# A minibinder against a DUF1579 protein

The target is a DUF1579 domain-containing protein from Cystobacterineae. Its binding site is a surface of β-strands and adjoining loops, where aromatic and aliphatic side chains lie among polar and charged ones.

Target sequence: MKRFQWYVMGSVLTAGLLGVAHEAAGEAPAAEPSMISQCKPSMLKGHYVYATDGYIVRGSEQIPFAEAGHDFFPGDGTLTGWATDSTNGEITRSAYSGTYTLDADCSGTMTIIDNSGDTTHFDFFVTKNGATITYIQTDAGYVSSAFEVRRD

Starting binder sequence: LFDEFSSSSEVDGLSEFELQAFFARALVKLAKLPAEYKKYIDPSLKAVVEAEKTGDLSDMKKVAKELVSR

Structure prediction before any mutation:
């Protein structure tokens, strides 16, 4: 039996962006001219590439990992992606789906869903043109941040 | 179940972007469905990845037609 599922979970956990929300429905806009630079979920559209690394903390043990991957965003608060992960030197490859929210302040949350239906969670921050994303995993025991850029 | 995203007769005319958007939505729904539907998750993810790697949309179209027929 293959014992890679916890590495796959770690890989998926660091691989993508998470969250669901459409634009600032129900938000009270601050009526300033600079409001045109505010973020919306639809700004994340197209193909992105990313890299991340960090540690998985289990009791007294710290397990190093690194991952690089690709995300596709249709611009509707969903995504798909696929990545290659190196966890403690063991290579895995996986695909995933997910959802995200993106608030007007250009911050948001994301949930990544692996092929088993298990989820991982991230906070992320986007440049106002949507070209660059930084994110950090929020699941307990993970210390990982990432940099992601629009490929095209 | 999935015909809200496309119909079987319309799938062959979908662009790469439209097929990828279909699967982004379908995979979120599949994750919330009963265990008997989980068997479609891996084929859907593989079809998306293969289209990205090769530019060949045929697997995505095949799986999408199967999904919308449910």
């Amino acid at each position: 039996m293959k014992r890679f599922q916890w590495y796959v979970m770690g890989s998926v956990l660091t691989a993508g962006l998470l969250g669901v929300a459409h634009e600032a429905a129900g938000e009270a806009p601050a009526a300033e001219p600079s409001m045109i630079s505010q973020c919306k979920p639809s700004m994340l559209k197209g193909h992105y590439v990313y890299a991340t690394d960090g540690y998985i903390v289990r009791g007294s043990e710290q397990i190093p990992f690194a991952e690089a991957g690709h995300d596709f965003f249709p611009g509707d608060g969903t995504l798909t992606g696929w990545a290659t992960d190196s966890t403690n030197g063991e290579i895995t490859r996986s695909a995933y789906s997910g959802t995200y929210t993106l608030d007007a302040d250009c911050s948001g949350t994301m949930t990544i869903i692996d092929n088993s239906g298990d989820t991982t969670h991230f906070d992320f921050f986007v440049t106002k043109n949507g070209a660059t994303i930084t994110y950090i995993q929020t699941d307990a025991g993970y210390v990982s941040s990432a940099f992601e850029v629009r490929r095209d | 179940l999935f015909d809200e995203f496309s119909s079987s007769s319309e799938v062959d005319g979908l662009s790469e972007f439209e097929l990828q958007a279909f699967f982004a939505r379908a995979l979120v729904k599949l994750a919330k469905l009963p265990a008997e539907y989980k068997k479609y998750i891996d084929p859907s993810l593989k079809a998306v990845v293969e289209a990205e790697k090769t530019g060949d949309l045929s697997d995505m179209k095949k799986v999408a037609k199967e999904l919308v027929s449910r």

The 70-residue binder meets this surface with helices 2 and 3. Each mutant is made from the best design so far, called the template, and compared with it. All structures and binding effects described here are computed, and none comes from experiment.

## Helix 2 and the target's Asn115 loop

Ala21Val, in helix 2 of the binder, is predicted to impair binding. Ala21 rests against target Pro74, whereas the mutant cannot be placed on the target with confidence. Valine's two extra methyl groups may be too bulky for so close an approach, and β-branched residues also suit helices less well than alanine.

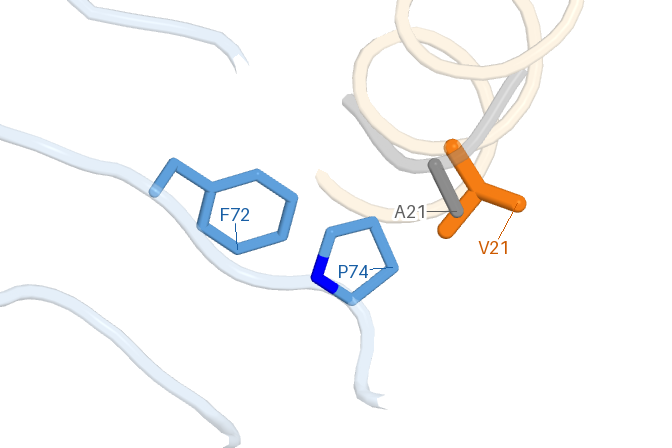
Ala21Val near target Phe72 and Pro74, with the old side chain in gray, the new one in orange and target residues in blue. The close-ups each come from a single predicted structure, whose polar contacts are dashed; the description keeps to bonds found in a majority of the models.

Leu27Ala, farther along helix 2, is inferior by the score. The leucine lies against target Ser97, and shortening it leaves the binder without a reliable modelled position. A larger nonpolar side chain is probably needed to reach the strand from here.

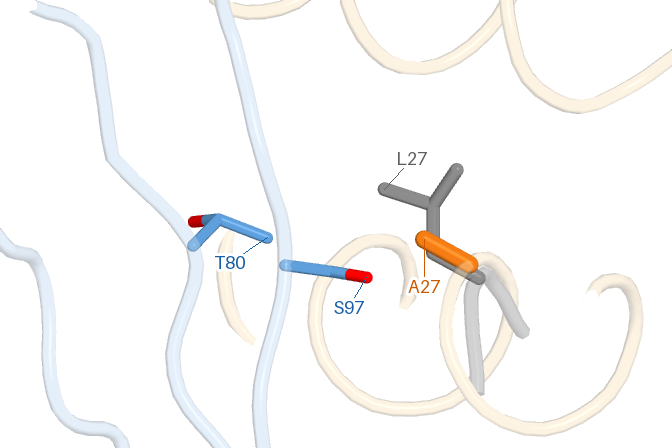
Leu27Ala beside target Thr80 and Ser97.

In helix 3, Asp42Gln is predicted to improve binding. The aspartate forms a hydrogen bond with target Asn115, while the longer, neutral glutamine simply leans on that residue. Lower cost in shedding water, or glutamine's greater preference for helices, may outweigh the lost bond. This mutant becomes the template.

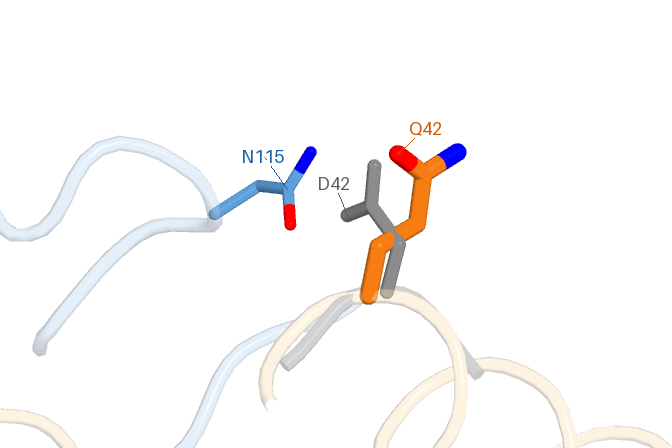
Asp42Gln with target Asn115.

Ala31His, in helix 2, gives a mutant that is superior by the score. Both side chains touch target Ile113, but the imidazole ring plausibly covers more of its nonpolar surface. Binder Gln42 meanwhile loses contact with target Asn115, which suggests that this contact is dispensable. His31 joins Gln42 in the template.

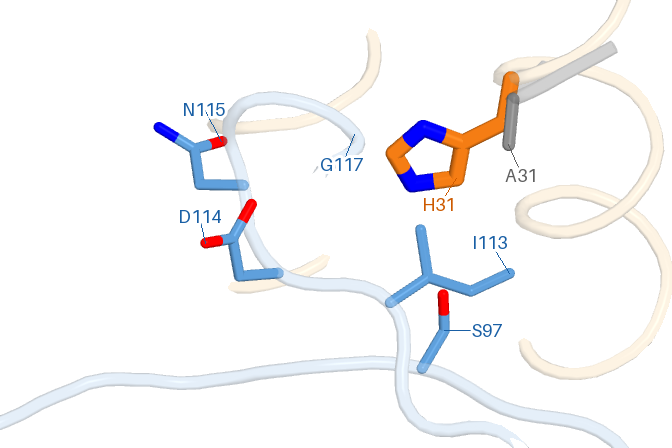
Ala31His among target Ser97, Ile113, Asp114, Asn115 and Gly117.

Ala24Ser, in the middle of helix 2, leaves predicted binding about the same. Alanine fits against target Pro74, Thr78 and Leu79. Serine keeps the proline contact and forms hydrogen bonds to Thr78 and the Leu79 backbone, while binder Val28 also comes to touch Thr78. A hydroxyl must give up water to make such bonds, so the gains may only repay that cost. The template keeps alanine.

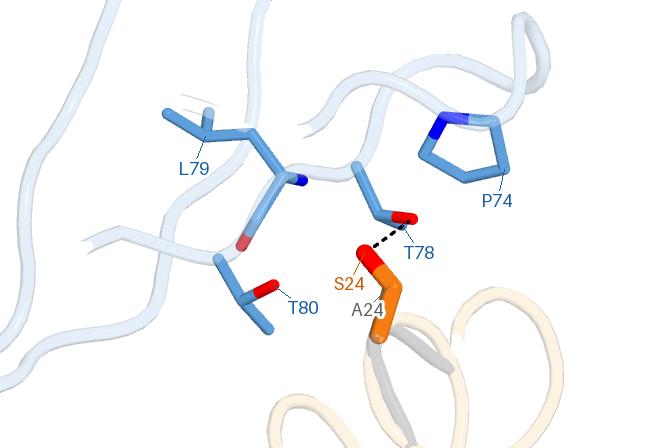
Ala24Ser with target Pro74, Thr78, Leu79 and Thr80.

## Polar and aromatic contacts

The helix 2 change Arg25Asn is predicted to impair binding greatly. Arginine forms a salt bridge with Asp76 in a target loop, and the mutant yields no dependable model of the complex. Asparagine has neither the charge nor the reach of arginine, making loss of the ion pair a likely cause.

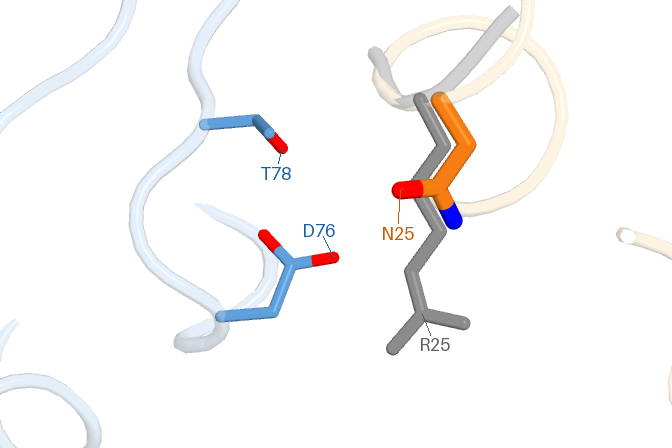
Arg25Asn, laid onto the template's pose, near target Asp76 and Thr78.

With Glu52Lys in helix 3, the design is inferior by the score. Glutamate forms a hydrogen bond to target His70 and lies against that residue and Trp82. Lysine touches target Phe72 and Trp82 but loses His70. The reversed charge may also be unwelcome near target Arg151, which pairs with Glu52 in the starting design.

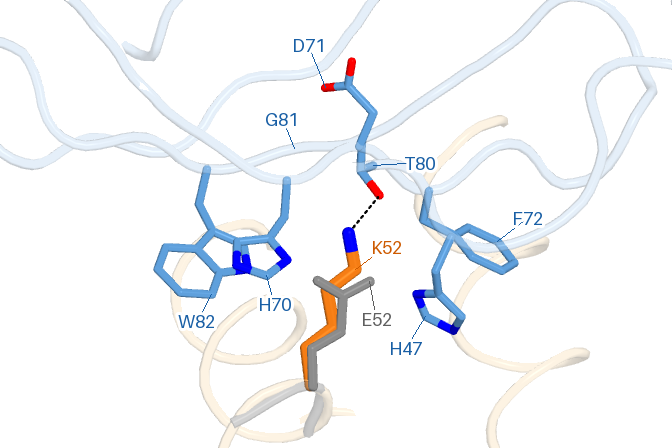
Glu52Lys amid target residues including His47, His70, Phe72 and Trp82.

Phe17Glu, early in helix 2, is predicted to impair binding. The phenyl ring nestles against target Lys45, Phe72 and Pro74, whereas glutamate only grazes the first two. Binder Ala24 also loses its contact with target Thr78. Although a lysine is nearby, this patch appears to favor nonpolar coverage over an opposite charge.

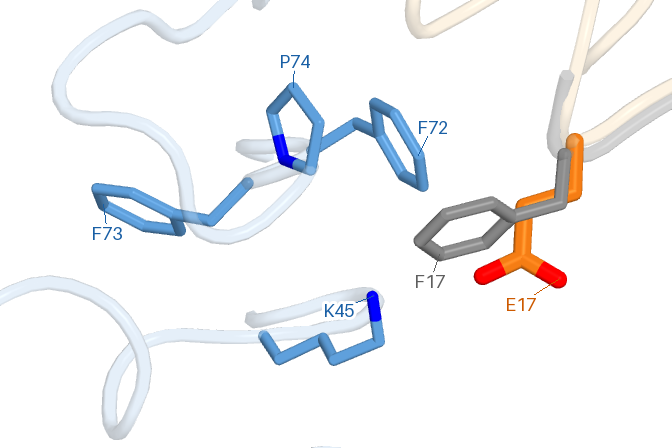
Phe17Glu beside target Lys45, Phe72, Phe73 and Pro74.

## The periphery and the strand surface

Asp3Arg, in a loop near the binder's amino terminus, is inferior by the score. Neither residue makes a lasting contact with the target, so the contacts do not explain the result.

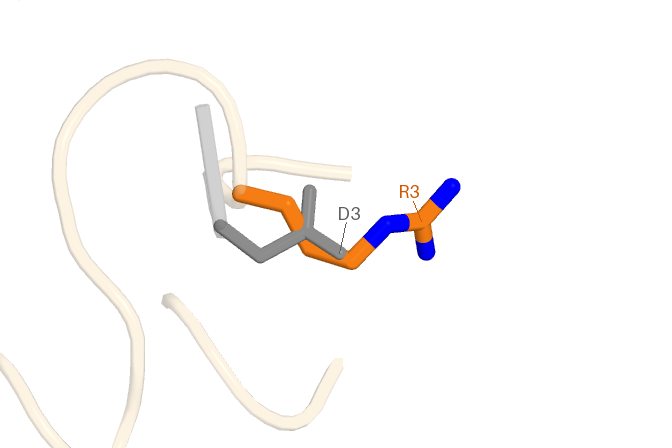
Asp3Arg, with no target residue close enough to be drawn.

His31Tyr, in helix 2, is predicted to impair binding severely. Tyrosine retains the contact with target Ile113, reaches Gly117 and adds a hydrogen bond to the Asp114 backbone. These additions do not account for the outcome, though the larger ring may be hard to accommodate. A mutant with more contacts can still rank lower.

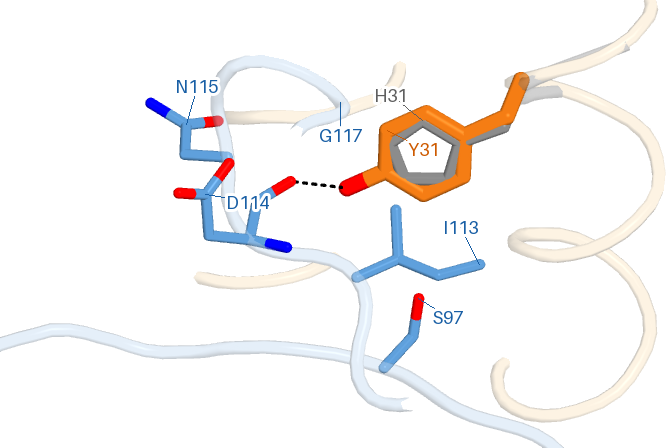
His31Tyr with target Ser97, Ile113, Asp114, Asn115 and Gly117.

Leu45Val, in helix 3, is far inferior by the score. Leucine spans target Ala95, Tyr96 and Asn115, linking a strand to a loop; with valine, the binder's placement becomes uncertain. Both residues are hydrophobic, so the difference probably lies in valine's shorter reach and β-branched shape.

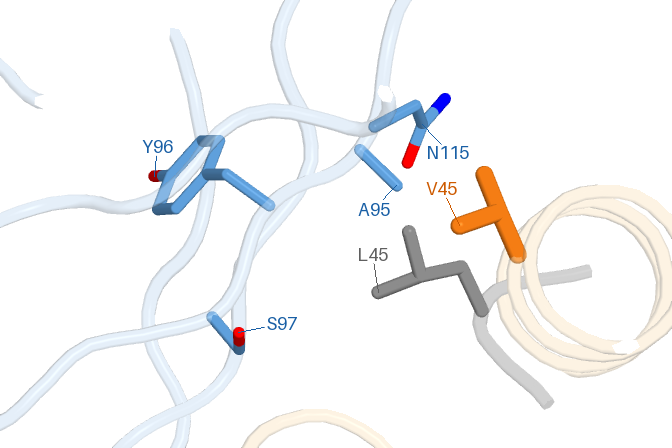
Leu45Val near target Ala95, Tyr96, Ser97 and Asn115.

Glu16Gln, in helix 2, is predicted to improve binding. Neither side chain engages the target steadily, and elsewhere binder Glu52 loses its hydrogen bond to target His70. The contacts leave the gain unexplained, although removing a negative charge could act at a distance. Gln16 is carried forward with His31 and Gln42.

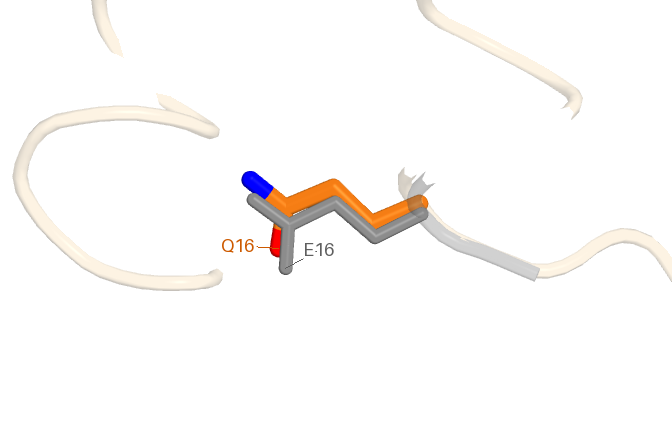
Glu16Gln, with no target residue within drawing range.

## Packing along helices 2 and 3

The helix 2 mutant Val28Ser is markedly inferior by the score. Valine sits against target Thr99, which serine scarcely reaches. Threonine carries a methyl group as well as a hydroxyl, and the result suggests that nonpolar packing is what matters at this spot.

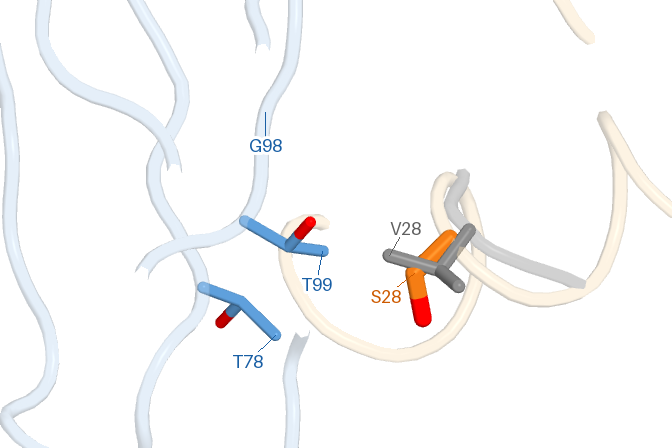
Val28Ser beside target Thr78, Gly98 and Thr99.

In helix 3, Ile41Thr is predicted to impair binding. Isoleucine presses against target Asn115, but the smaller threonine only brushes it. Binder Glu52 regains its packing and hydrogen bond with target His70, apparently without making up for the loss.

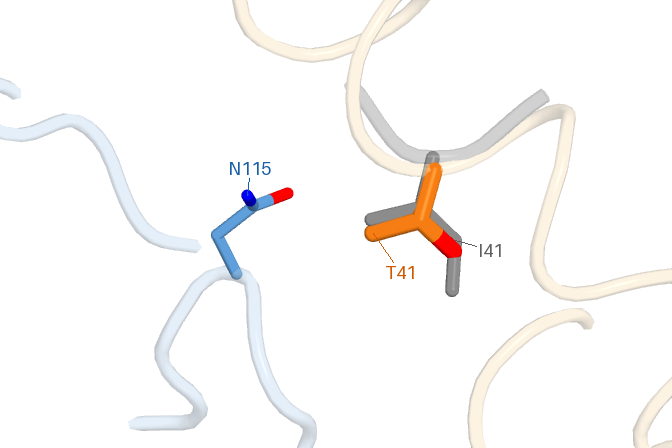
Ile41Thr with target Asn115.

Lys53Phe, also in helix 3, proves far inferior by the score. Lysine lies against target Trp82, and no trustworthy bound arrangement emerges for the mutant. A flexible, positively charged chain can suit an indole ring well, whereas a rigid phenyl group may be unable to adopt a useful orientation here.

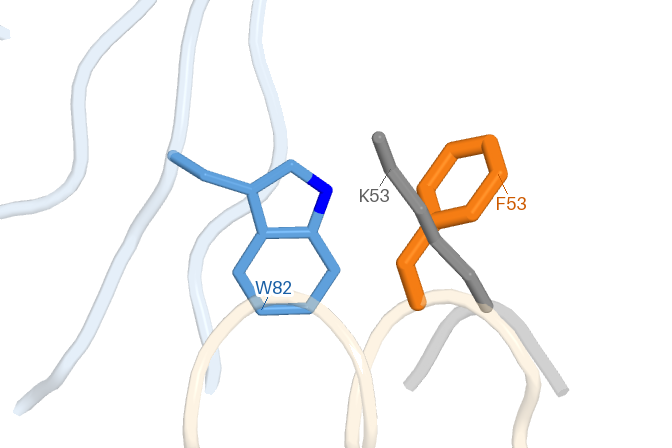
Lys53Phe next to target Trp82.

His31Gln, in helix 2, is predicted to impair binding substantially. Histidine rests on target Ile113, but with glutamine the complex cannot be modelled confidently. Since alanine and tyrosine also rank below histidine, a compact ring may offer a fit that a methyl group, a larger ring and a flexible amide all miss.

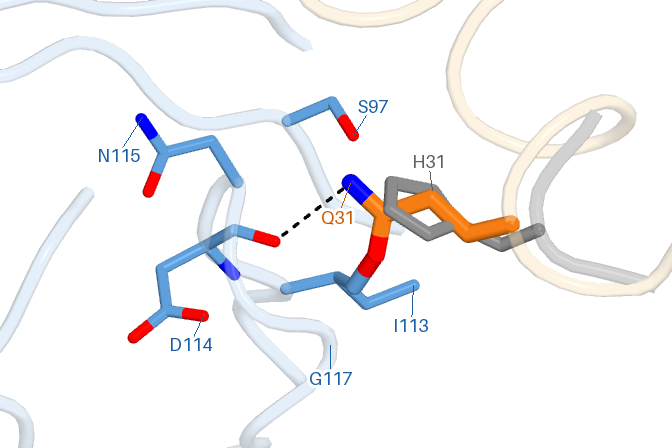
His31Gln among target Ser97, Ile113, Asp114, Asn115 and Gly117.

## The interface as a whole

The highest-ranked design combines Glu16Gln, Ala31His and Asp42Gln. It is far superior to the starting binder by the score, and its interface is predicted with confidence.

Final binder sequence: LFDEFSSSSEVDGLSQFELQAFFARALVKLHKLPAEYKKYIQPSLKAVVEAEKTGDLSDMKKVAKELVSR

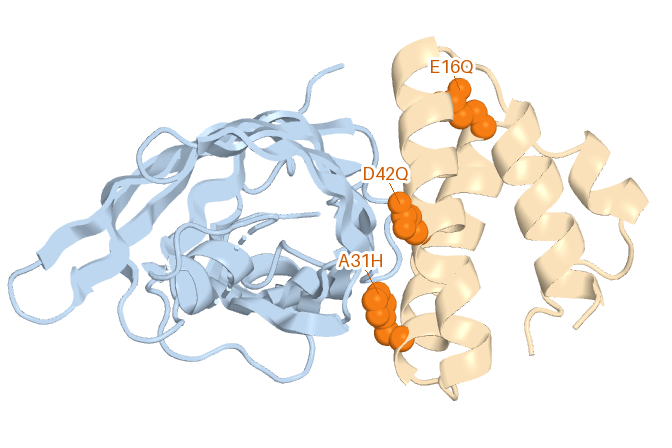
The final complex, with the target in pale blue, the binder in pale orange and side chains that differ from the start as orange spheres.

On binder helix 2, the predictions favor a largely nonpolar face with closely matched side-chain sizes. Phe17 covers the target patch around Phe72 and Pro74, Leu27 reaches target Ser97, Val28 meets target Thr99, and His31 places a compact ring on target Ile113. Small residues suit the approach to target Pro74, with alanine preferred at binder position 21 and either alanine or serine at 24. Binder Arg25 supplies a long, positive side chain for target Asp76.

On helix 3, the predictions favor the large aliphatic Ile41 and Leu45 around target Asn115, the acidic Glu52 near target His47 and Arg151, and the flexible Lys53 against target Trp82. Binder Gln20 and Val49 also contact the target, but their preferences are untested. Neutral glutamine is favored over the original acids at binder positions 16 and 42, although neither contacts the target in the final model.

The largest predicted penalties come from shortening binder Arg25, Val28 or Leu45, replacing His31 with tyrosine or glutamine, or putting phenylalanine at position 53. Charge reversal at binder positions 3 and 52 is also disfavored. Overall, the predictions favor preserving side-chain fit and the existing charge pairs over adding hydrogen bonds.